User: The target is a HigA family addiction module antidote protein from Actinomycetes, possibly one domain of it: MSTAHGPIHPGEILLEEFLNPHGITQSRFAQRISVPAHRIDEVVHGKRAISPDAALRLARALGTSDRFWMNLQSRYDLEVARSRHRVVIGWVSYDALPR
The starting binder is a nanobody: QVQLQESGGGLVQPGGSLRLSCAASGFTFYPLWESWVRQAPGEGREWVSRISVRSGRTYYADSVKGRFTIARDNVKNTLYLLMDSLKSDDTAVYYCARFVYDLSTPELFDYWGQGTQVTVSS

The two are predicted to dock like this:
Amino acid sequence: MSTAHGPIHPGEILLEEFLNPHGITQSRFAQRISVPAHRIDEVVHGKRAISPDAALRLARALGTSDRFWMNLQSRYDLEVARSRHRVVIGWVSYDALPR
Amino acid sequence: QVQLQESGGGLVQPGGSLRLSCAASGFTFYPLWESWVRQAPGEGREWVSRISVRSGRTYYADSVKGRFTIARDNVKNTLYLLMDSLKSDDTAVYYCARFVYDLSTPELFDYWGQGTQVTVSS
């Protein structure tokens, strides 16, 4: 069963809606917000989640709220999880998850 | 009030072409991406194509690559899907969807149109 559209990682939003339209390279952006360039590279390629620390730095640098980035990450994580559950026969059950 | 309205569907023979339109109105938000999604009878919704609003980068499902083209007219605030080489498997209701960000209340929203029927039959 397919989703209405594939999950869109917040890194794609960073790259395609904030960096590329303004001609900002990933390395220059990483330098501006004082993070290693490989961290930005991993985020934009969907290999690294946006942490709360990253969300604060992105918000300041790009003029968004910090919640914008956290909400994008939460949405992505839920879409991925829902996709897995549609593939797995029956939920294992959230009752079995540690809390 | 925010609205998305699809048009351009219809009956077409295999190998034919159609252009779908999606007119957007009432949006005061920052659009992030727009998509076409289809639903065949008795099936779930299937993603077809997506466009990043700012960069213009396009994405296609493998089933439609080379045959369909997504485009946006920024002046008319209208999304298009140009469908060529149509097959019977393309028969579905086609929906446009818009994902937006409200800068004033940092909220993310998905908006969907009502759909337009495309029928490909000999």
Where do they meet?

Model: The target offers a loop from A4 to I8, a helix carrying I13 and the acidic E12, E16 and E17, nearby P21, and a stretch with S65, R67, F68, N71, L72 and R75. The binder's framework meets the loop, CDR2 faces the glutamates, CDR1 covers hydrophobic residues, and CDR3 lies along the later stretch. Numbering is sequential along each chain, without an antibody scheme. All structures and binding outcomes here are computed predictions, not measurements.

User: What does the binder substitution Y101V do?

Model: Y101 in CDR3 hydrogen-bonds to target S65 and rests against F68. The variant is expected to be a stronger binder and becomes the best design so far. Valine gives up the hydrogen bond but keeps F68, while binder L32, W33 and P106 gain contact with target I13, E12 and F68, respectively. A smaller side chain may let the neighboring loops settle closer.

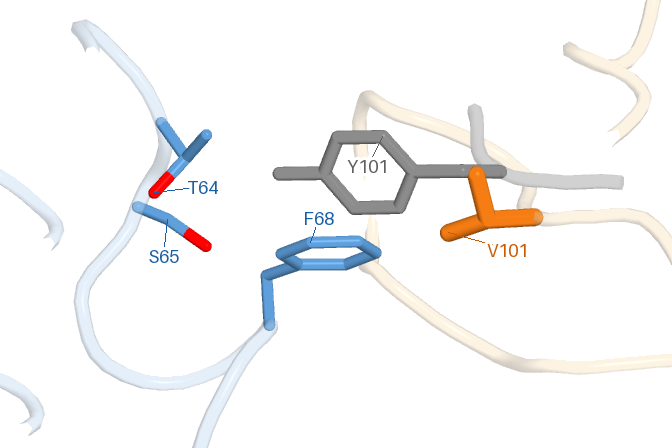
Y101V beside target T64, S65 and F68, with the old side chain gray, the new one orange and target residues blue. These views use one predicted model apiece and draw its polar contacts as dashes; a bond that most other predictions lack is treated as absent in the text.

User: Building on that, what about R57N?

Model: R57 in CDR2 lies against target E16 and forms a salt bridge with it. A weaker binder is expected, so arginine stays. Asparagine still touches and hydrogen-bonds to E16, and binder Y59 switches its hydrogen bond from target E12 to E16. Losing a positive charge beside the acidic helix is the likely cost.

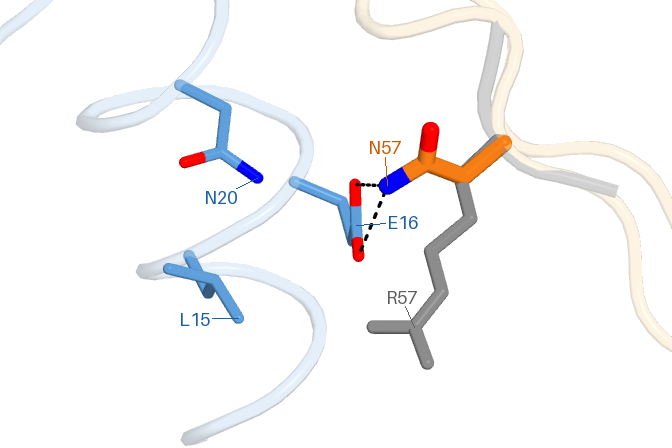
R57N with target L15, E16 and N20.

User: How does D110E fare?

Model: D110 in CDR3 makes a salt bridge with target R75 and a hydrogen bond to H5. This step is expected to give a far weaker binder and is dropped. No reliable binding arrangement emerges. The charge is unchanged, so the extra length may be the problem.

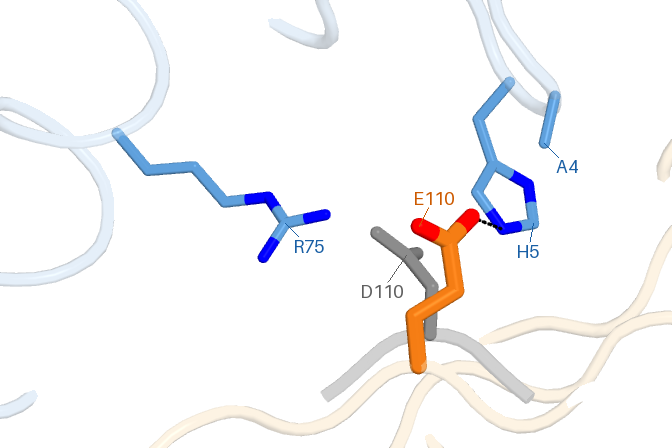
D110E with target A4, H5 and R75.

User: And D110Q?

Model: It replaces the same aspartate, with its links to target H5 and R75. Again the expectation is a much weaker binder, and the nanobody cannot be placed with confidence. Both replacements are longer than aspartate, suggesting that its short reach suits this spot. D110 stays.

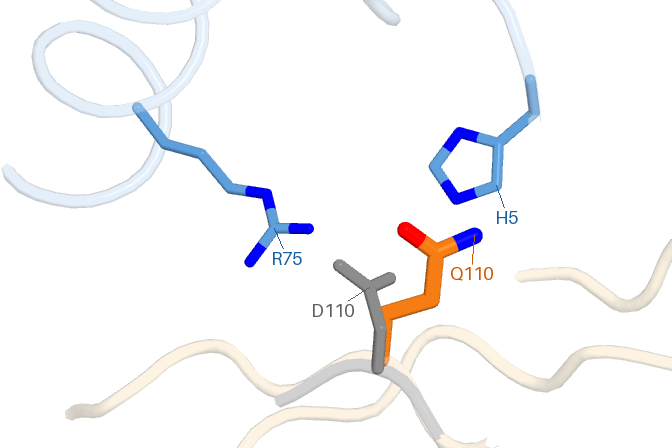
D110Q laid onto the earlier design's pose, with target H5 and R75.

User: What happens with P31R?

Model: P31 in CDR1 only grazes target E17. The variant is expected to be a weaker binder and is set aside. Arginine finds no lasting partner, although binder F99 gains contact with target I8. The contacts do not explain the decline; proline may help shape the loop.

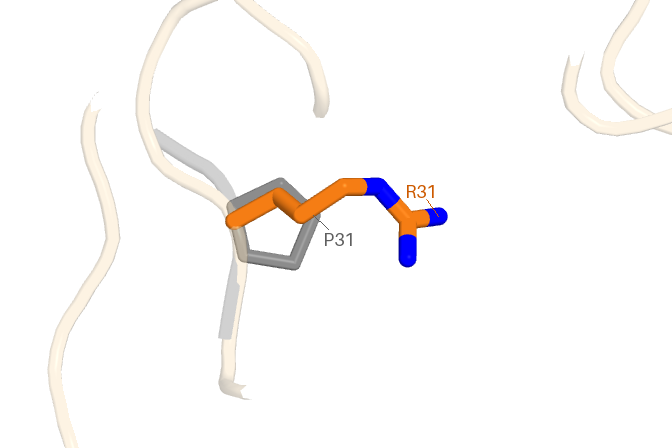
P31R, with no target residue close enough to be drawn.

User: What about R50Y+F99L?

Model: R50 in CDR2 touches target I8 and forms a salt bridge with E12, while F99 in CDR3 covers target L72 and R75. Together the substitutions are expected to make a weaker binder, and neither is kept. Tyrosine meets target H5 and G6 instead, and leucine retains only R75. Binder L32 also loses target I13, and binder S55 its backbone hydrogen bond to E16. Lost charge pairing and reduced packing could both contribute.

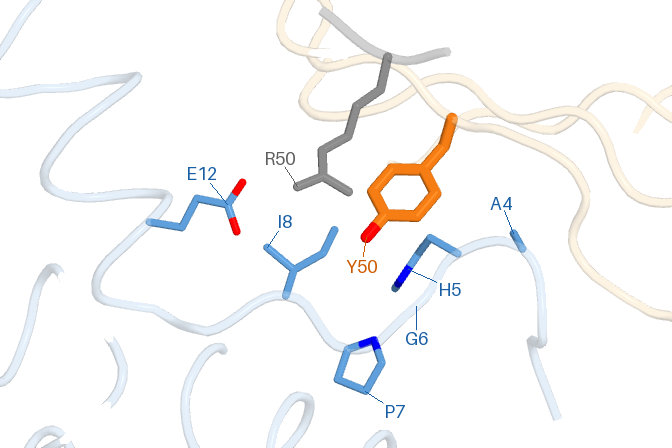
R50Y with target A4, H5, G6, P7, I8 and E12.

User: How about Y30R+S55N?

Model: Y30 in CDR1 scarcely reaches target E17. S55 in CDR2 sits against target E16 and P21, with hydrogen bonds to E16 that include one between backbones. The pair is expected to be a far weaker binder and is discarded. With no dependable model of the complex, this step cannot show which substitution is responsible.

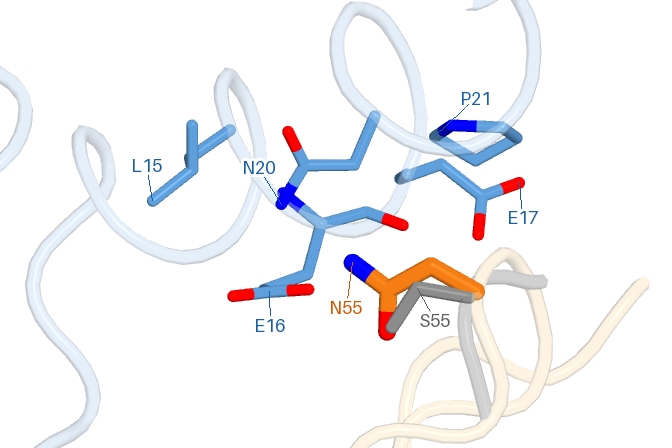
S55N laid onto the earlier design's pose, with target L15, E16, E17, N20 and P21.

User: What does R50D+L108V do?

Model: Binder R50 contacts target I8 and E12, and L108 in CDR3 nestles against target N71, L72 and R75. A much weaker binder is expected, so both original residues remain. The variant's placement is uncertain. Aspartate might repel target E12, and valine might fall short of the helix, but their effects are not separated.

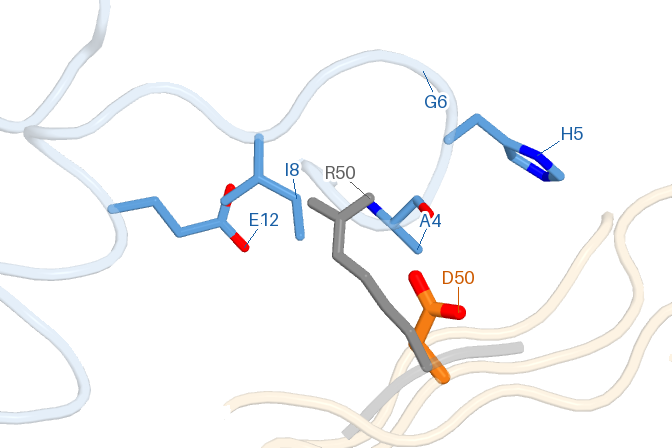
R50D with target A4, H5, G6, I8 and E12.

User: And R57K+P106T?

Model: Binder R57 pairs with target E16. P106 in CDR3 leans on target R67 and F68, and its backbone hydrogen-bonds to N71. This variant is expected to be a weaker binder and is not kept. Lysine preserves the salt bridge, while threonine holds R67 and N71 but loses F68. That is the visible difference, though either substitution could be responsible.

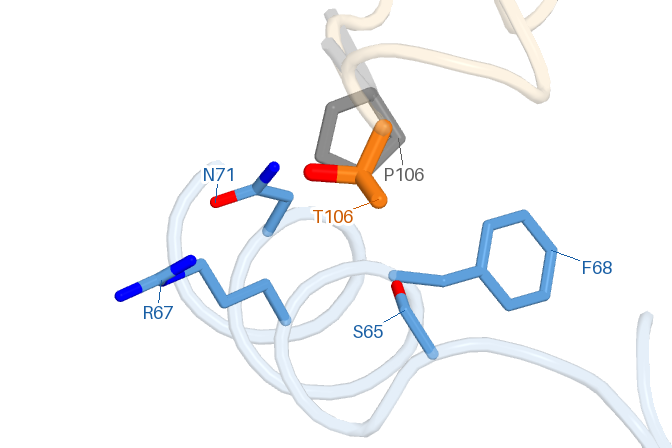
P106T with target S65, R67, F68 and N71.

User: What does Y30R do alone?

Model: Binder Y30 has just that marginal contact with target E17. The substitution is expected to produce a far weaker binder, with no trustworthy pose, and is dropped. Tyrosine may support CDR1's conformation, since its contacts explain little. Y30R is enough to account for the earlier result with S55N, whose own effect remains unknown.

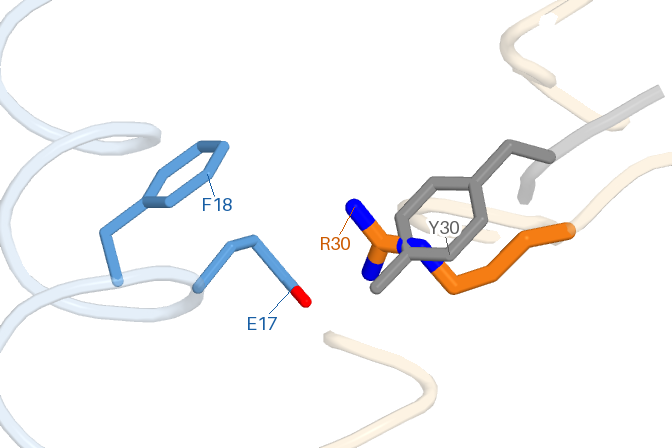
Y30R with target E17 and F18.

User: What about W33V+R57K?

Model: W33 in CDR1 spans target I8, E12 and I13, and binder R57 has its salt bridge to E16. The pair is expected to be a stronger binder, and both join Y101V in the best design so far. Valine touches target H5 and I8, while lysine touches E16 without a salt bridge. Binder S35 now contacts and hydrogen-bonds to target H5. Removing the bulky ring may let the target loop approach, though neither substitution is tested alone.

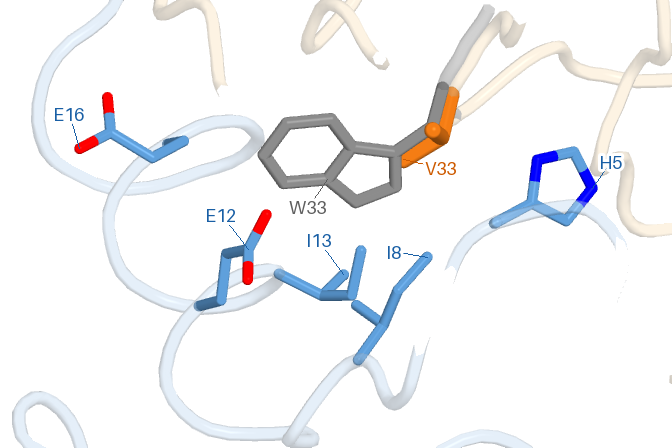
W33V with target H5, I8, E12, I13 and E16.

User: How does L32H+A97T fare?

Model: L32 in CDR1 sits against target I13 and F68, while A97 in CDR3 brushes target A4 and H5. The expectation is a weaker binder, so neither carries forward. The pose shifts: histidine leaves F68 and hydrogen-bonds to target E12 and E17, also touching I13 and E16. Threonine has no stable contact. Binder V33 and S35 lose target H5, although binder R50 gains a bond to the G6 backbone. A polar residue at 32 may pull CDR1 off its hydrophobic patch.

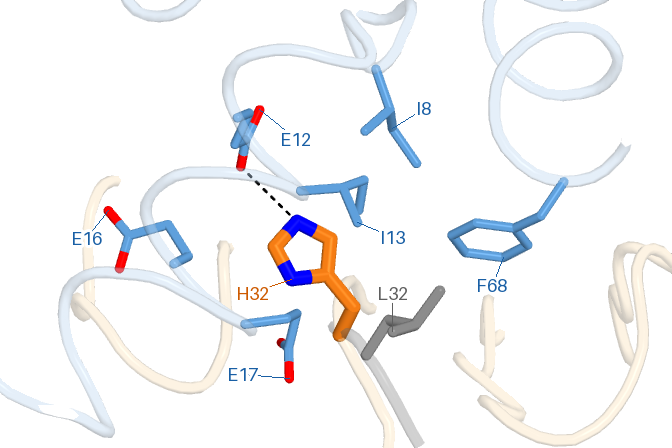
L32H with target I8, E12, I13, E16, E17 and F68.

User: And A97F?

Model: Binder A97 lies at the fringe of target A4 and H5. Predicted binding is about the same, and alanine stays. Phenylalanine just reaches target R75, binder S52 gains contact with target E16, and binder V33 and S35 lose target H5. These changes may offset each other.

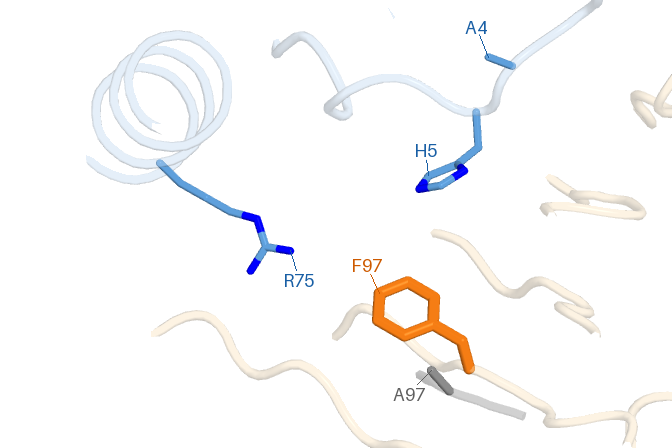
A97F with target A4, H5 and R75.

User: What happens with S35K+P106G?

Model: S35 in CDR1 touches and hydrogen-bonds to target H5. Binder P106 contacts target R67 and F68 and bonds to N71 through its backbone. A stronger binder is expected, making this the best design so far.

Glycine keeps only the N71 bond, and lysine sits near the like-charged target R75. Binder V33 and V37 lose target H5 and A4, respectively, and binder Y59 loses its hydrogen bond to E12. The one gain is a hydrogen bond from binder R50 to the target G6 backbone. These contacts do not readily explain the improvement. Glycine might relax CDR3, but neither substitution can be credited separately.

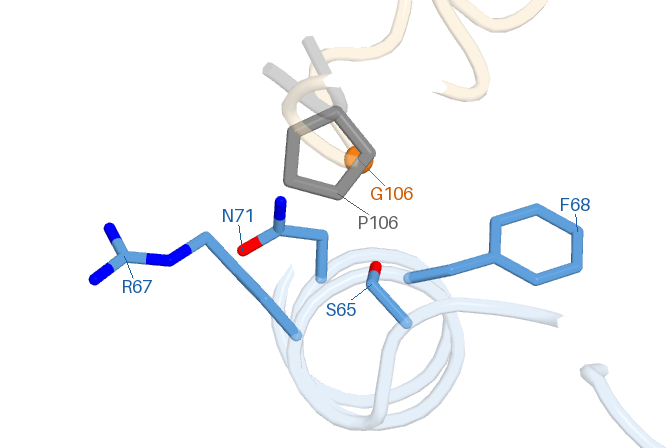
P106G with target S65, R67, F68 and N71.

User: What does R54K do?

Model: R54 in CDR2 lies along target E17 and P21, holding E17 by a salt bridge and a hydrogen bond from its own backbone. Expected binding is essentially unchanged, so arginine is retained. Lysine keeps everything except the salt bridge, suggesting that this charge pair adds little.

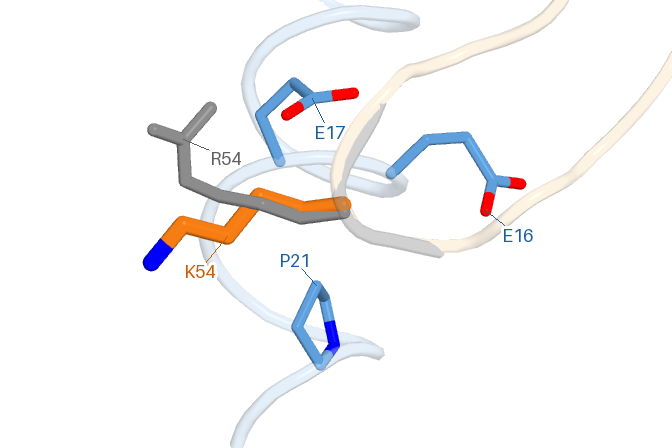
R54K with target E16, E17 and P21.

User: How about F99Y?

Model: Binder F99 fits against target I8, L72 and R75. The tyrosine variant is expected to be a weaker binder and is dropped. It touches the same residues, so the contacts give no explanation. Placing a hydroxyl in largely nonpolar surroundings may carry a cost.

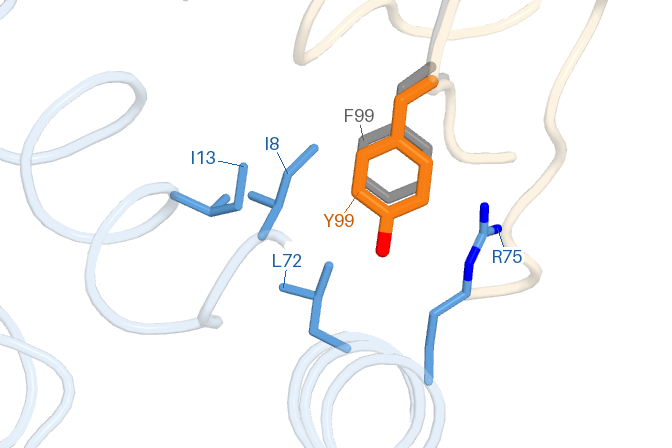
F99Y with target I8, I13, L72 and R75.

User: And R50A+V101L?

Model: Binder R50 now hydrogen-bonds to the target backbone at H5 and G6, besides touching I8 and pairing with E12. Binder V101 rests on target F68. This step is expected to yield a far weaker binder and is rejected. No convincing complex is predicted. Alanine cannot supply arginine's polar contacts, and leucine may crowd F68; either could matter.

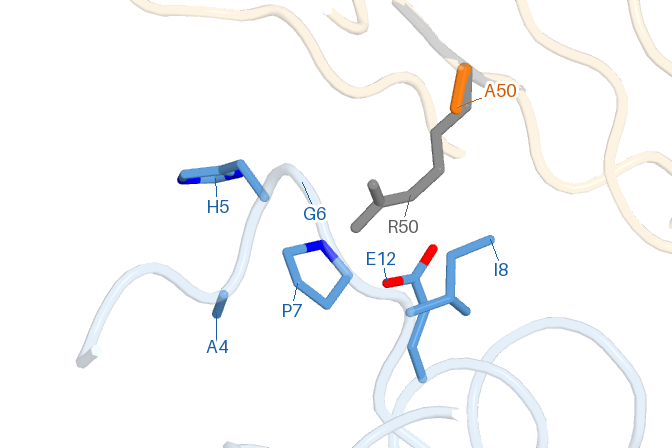
R50A laid onto the earlier design's pose, with target A4, H5, G6, P7, I8 and E12.

User: What about V33Y+R50W?

Model: Binder V33 and R50 both touch target I8, with R50 also holding the loop backbone and E12. The result is expected to be a weaker binder, and neither is adopted. Both rings contact I8, but arginine's polar links vanish and binder F99 loses I8. Binder K57 gains salt bridges to target E12 and E16, and binder Y59 a hydrogen bond to E12. These apparently fail to compensate, and the two rings may crowd the site.

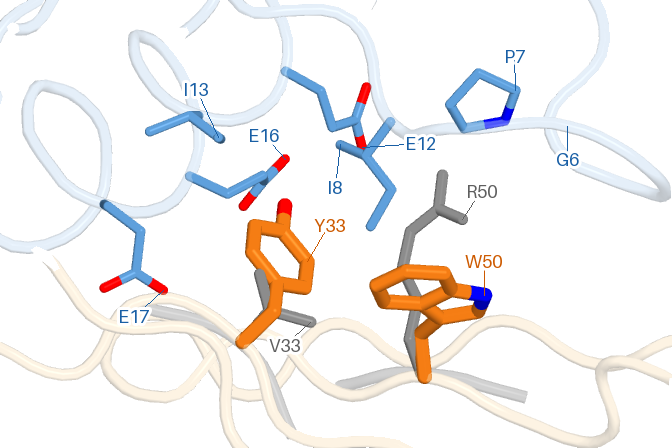
R50W and V33Y with target G6, P7, I8, E12, I13, E16 and E17.

User: How does S52R fare?

Model: S52 in CDR2 makes only glancing contact with target E16 and E17. A much weaker binder is expected, so serine stays. Arginine touches target E12 and E16 and forms a salt bridge with E12. Binder K57 gains one with E16, while binder R54 trades its E17 salt bridge for a bond to that residue's backbone. The contacts do not explain so large a drop; fitting another long cation among binder R50, R54 and K57 may be costly.

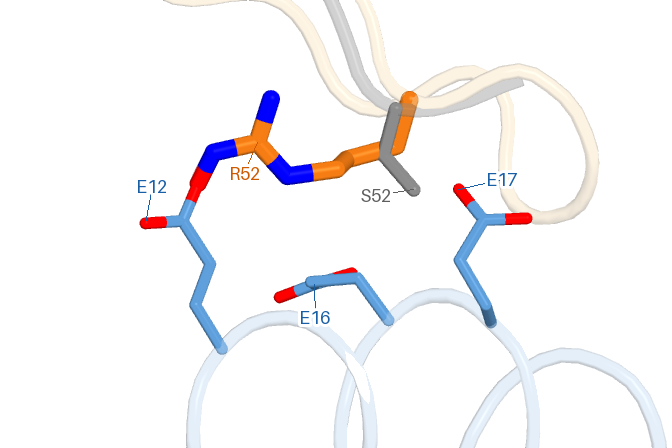
S52R with target E12, E16 and E17.

User: Which design is best overall?

Model: The one carrying W33V+S35K+R57K+Y101V+P106G. It is expected to be a far stronger binder than the start, and its interface is predicted with confidence.
Its sequence is: QVQLQESGGGLVQPGGSLRLSCAASGFTFYPLVEKWVRQAPGEGREWVSRISVRSGKTYYADSVKGRFTIARDNVKNTLYLLMDSLKSDDTAVYYCARFVVDLSTGELFDYWGQGTQVTVSS

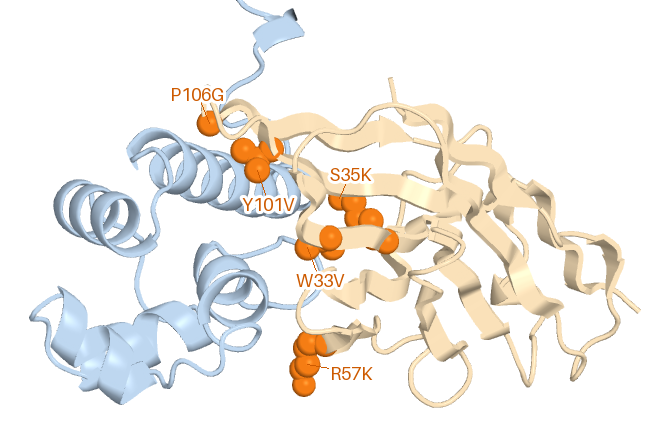
The whole final complex, with the target pale blue, the binder pale orange and side chains that differ from the start as orange spheres.

User: What does this target want from a binder?

Model: The predictions favor arginine at binder position 50, linking the target's loop backbone, I8 and E12. Every variant replacing it fares worse, though each carries a second substitution. Binder residues 53 to 55 hold target E16 and E17 through backbone hydrogen bonds, with a positive residue favored at 57, and the short acidic D110 pairs with target R75.

Nonpolar binder residues supply the packing: L32 and V101 on target F68, V33 on I8, and F99 and L108 on L72 and R75. Smaller residues are favored at 101 and, within paired substitutions, at 33 and 106.

The predictions argue against lengthening binder D110, adding a hydroxyl to F99, or putting arginine at 30, 31 or 52, and more tentatively against a polar residue at 32. Even beside this acidic helix, extra positive charge and extra salt bridges do not reliably improve predicted binding.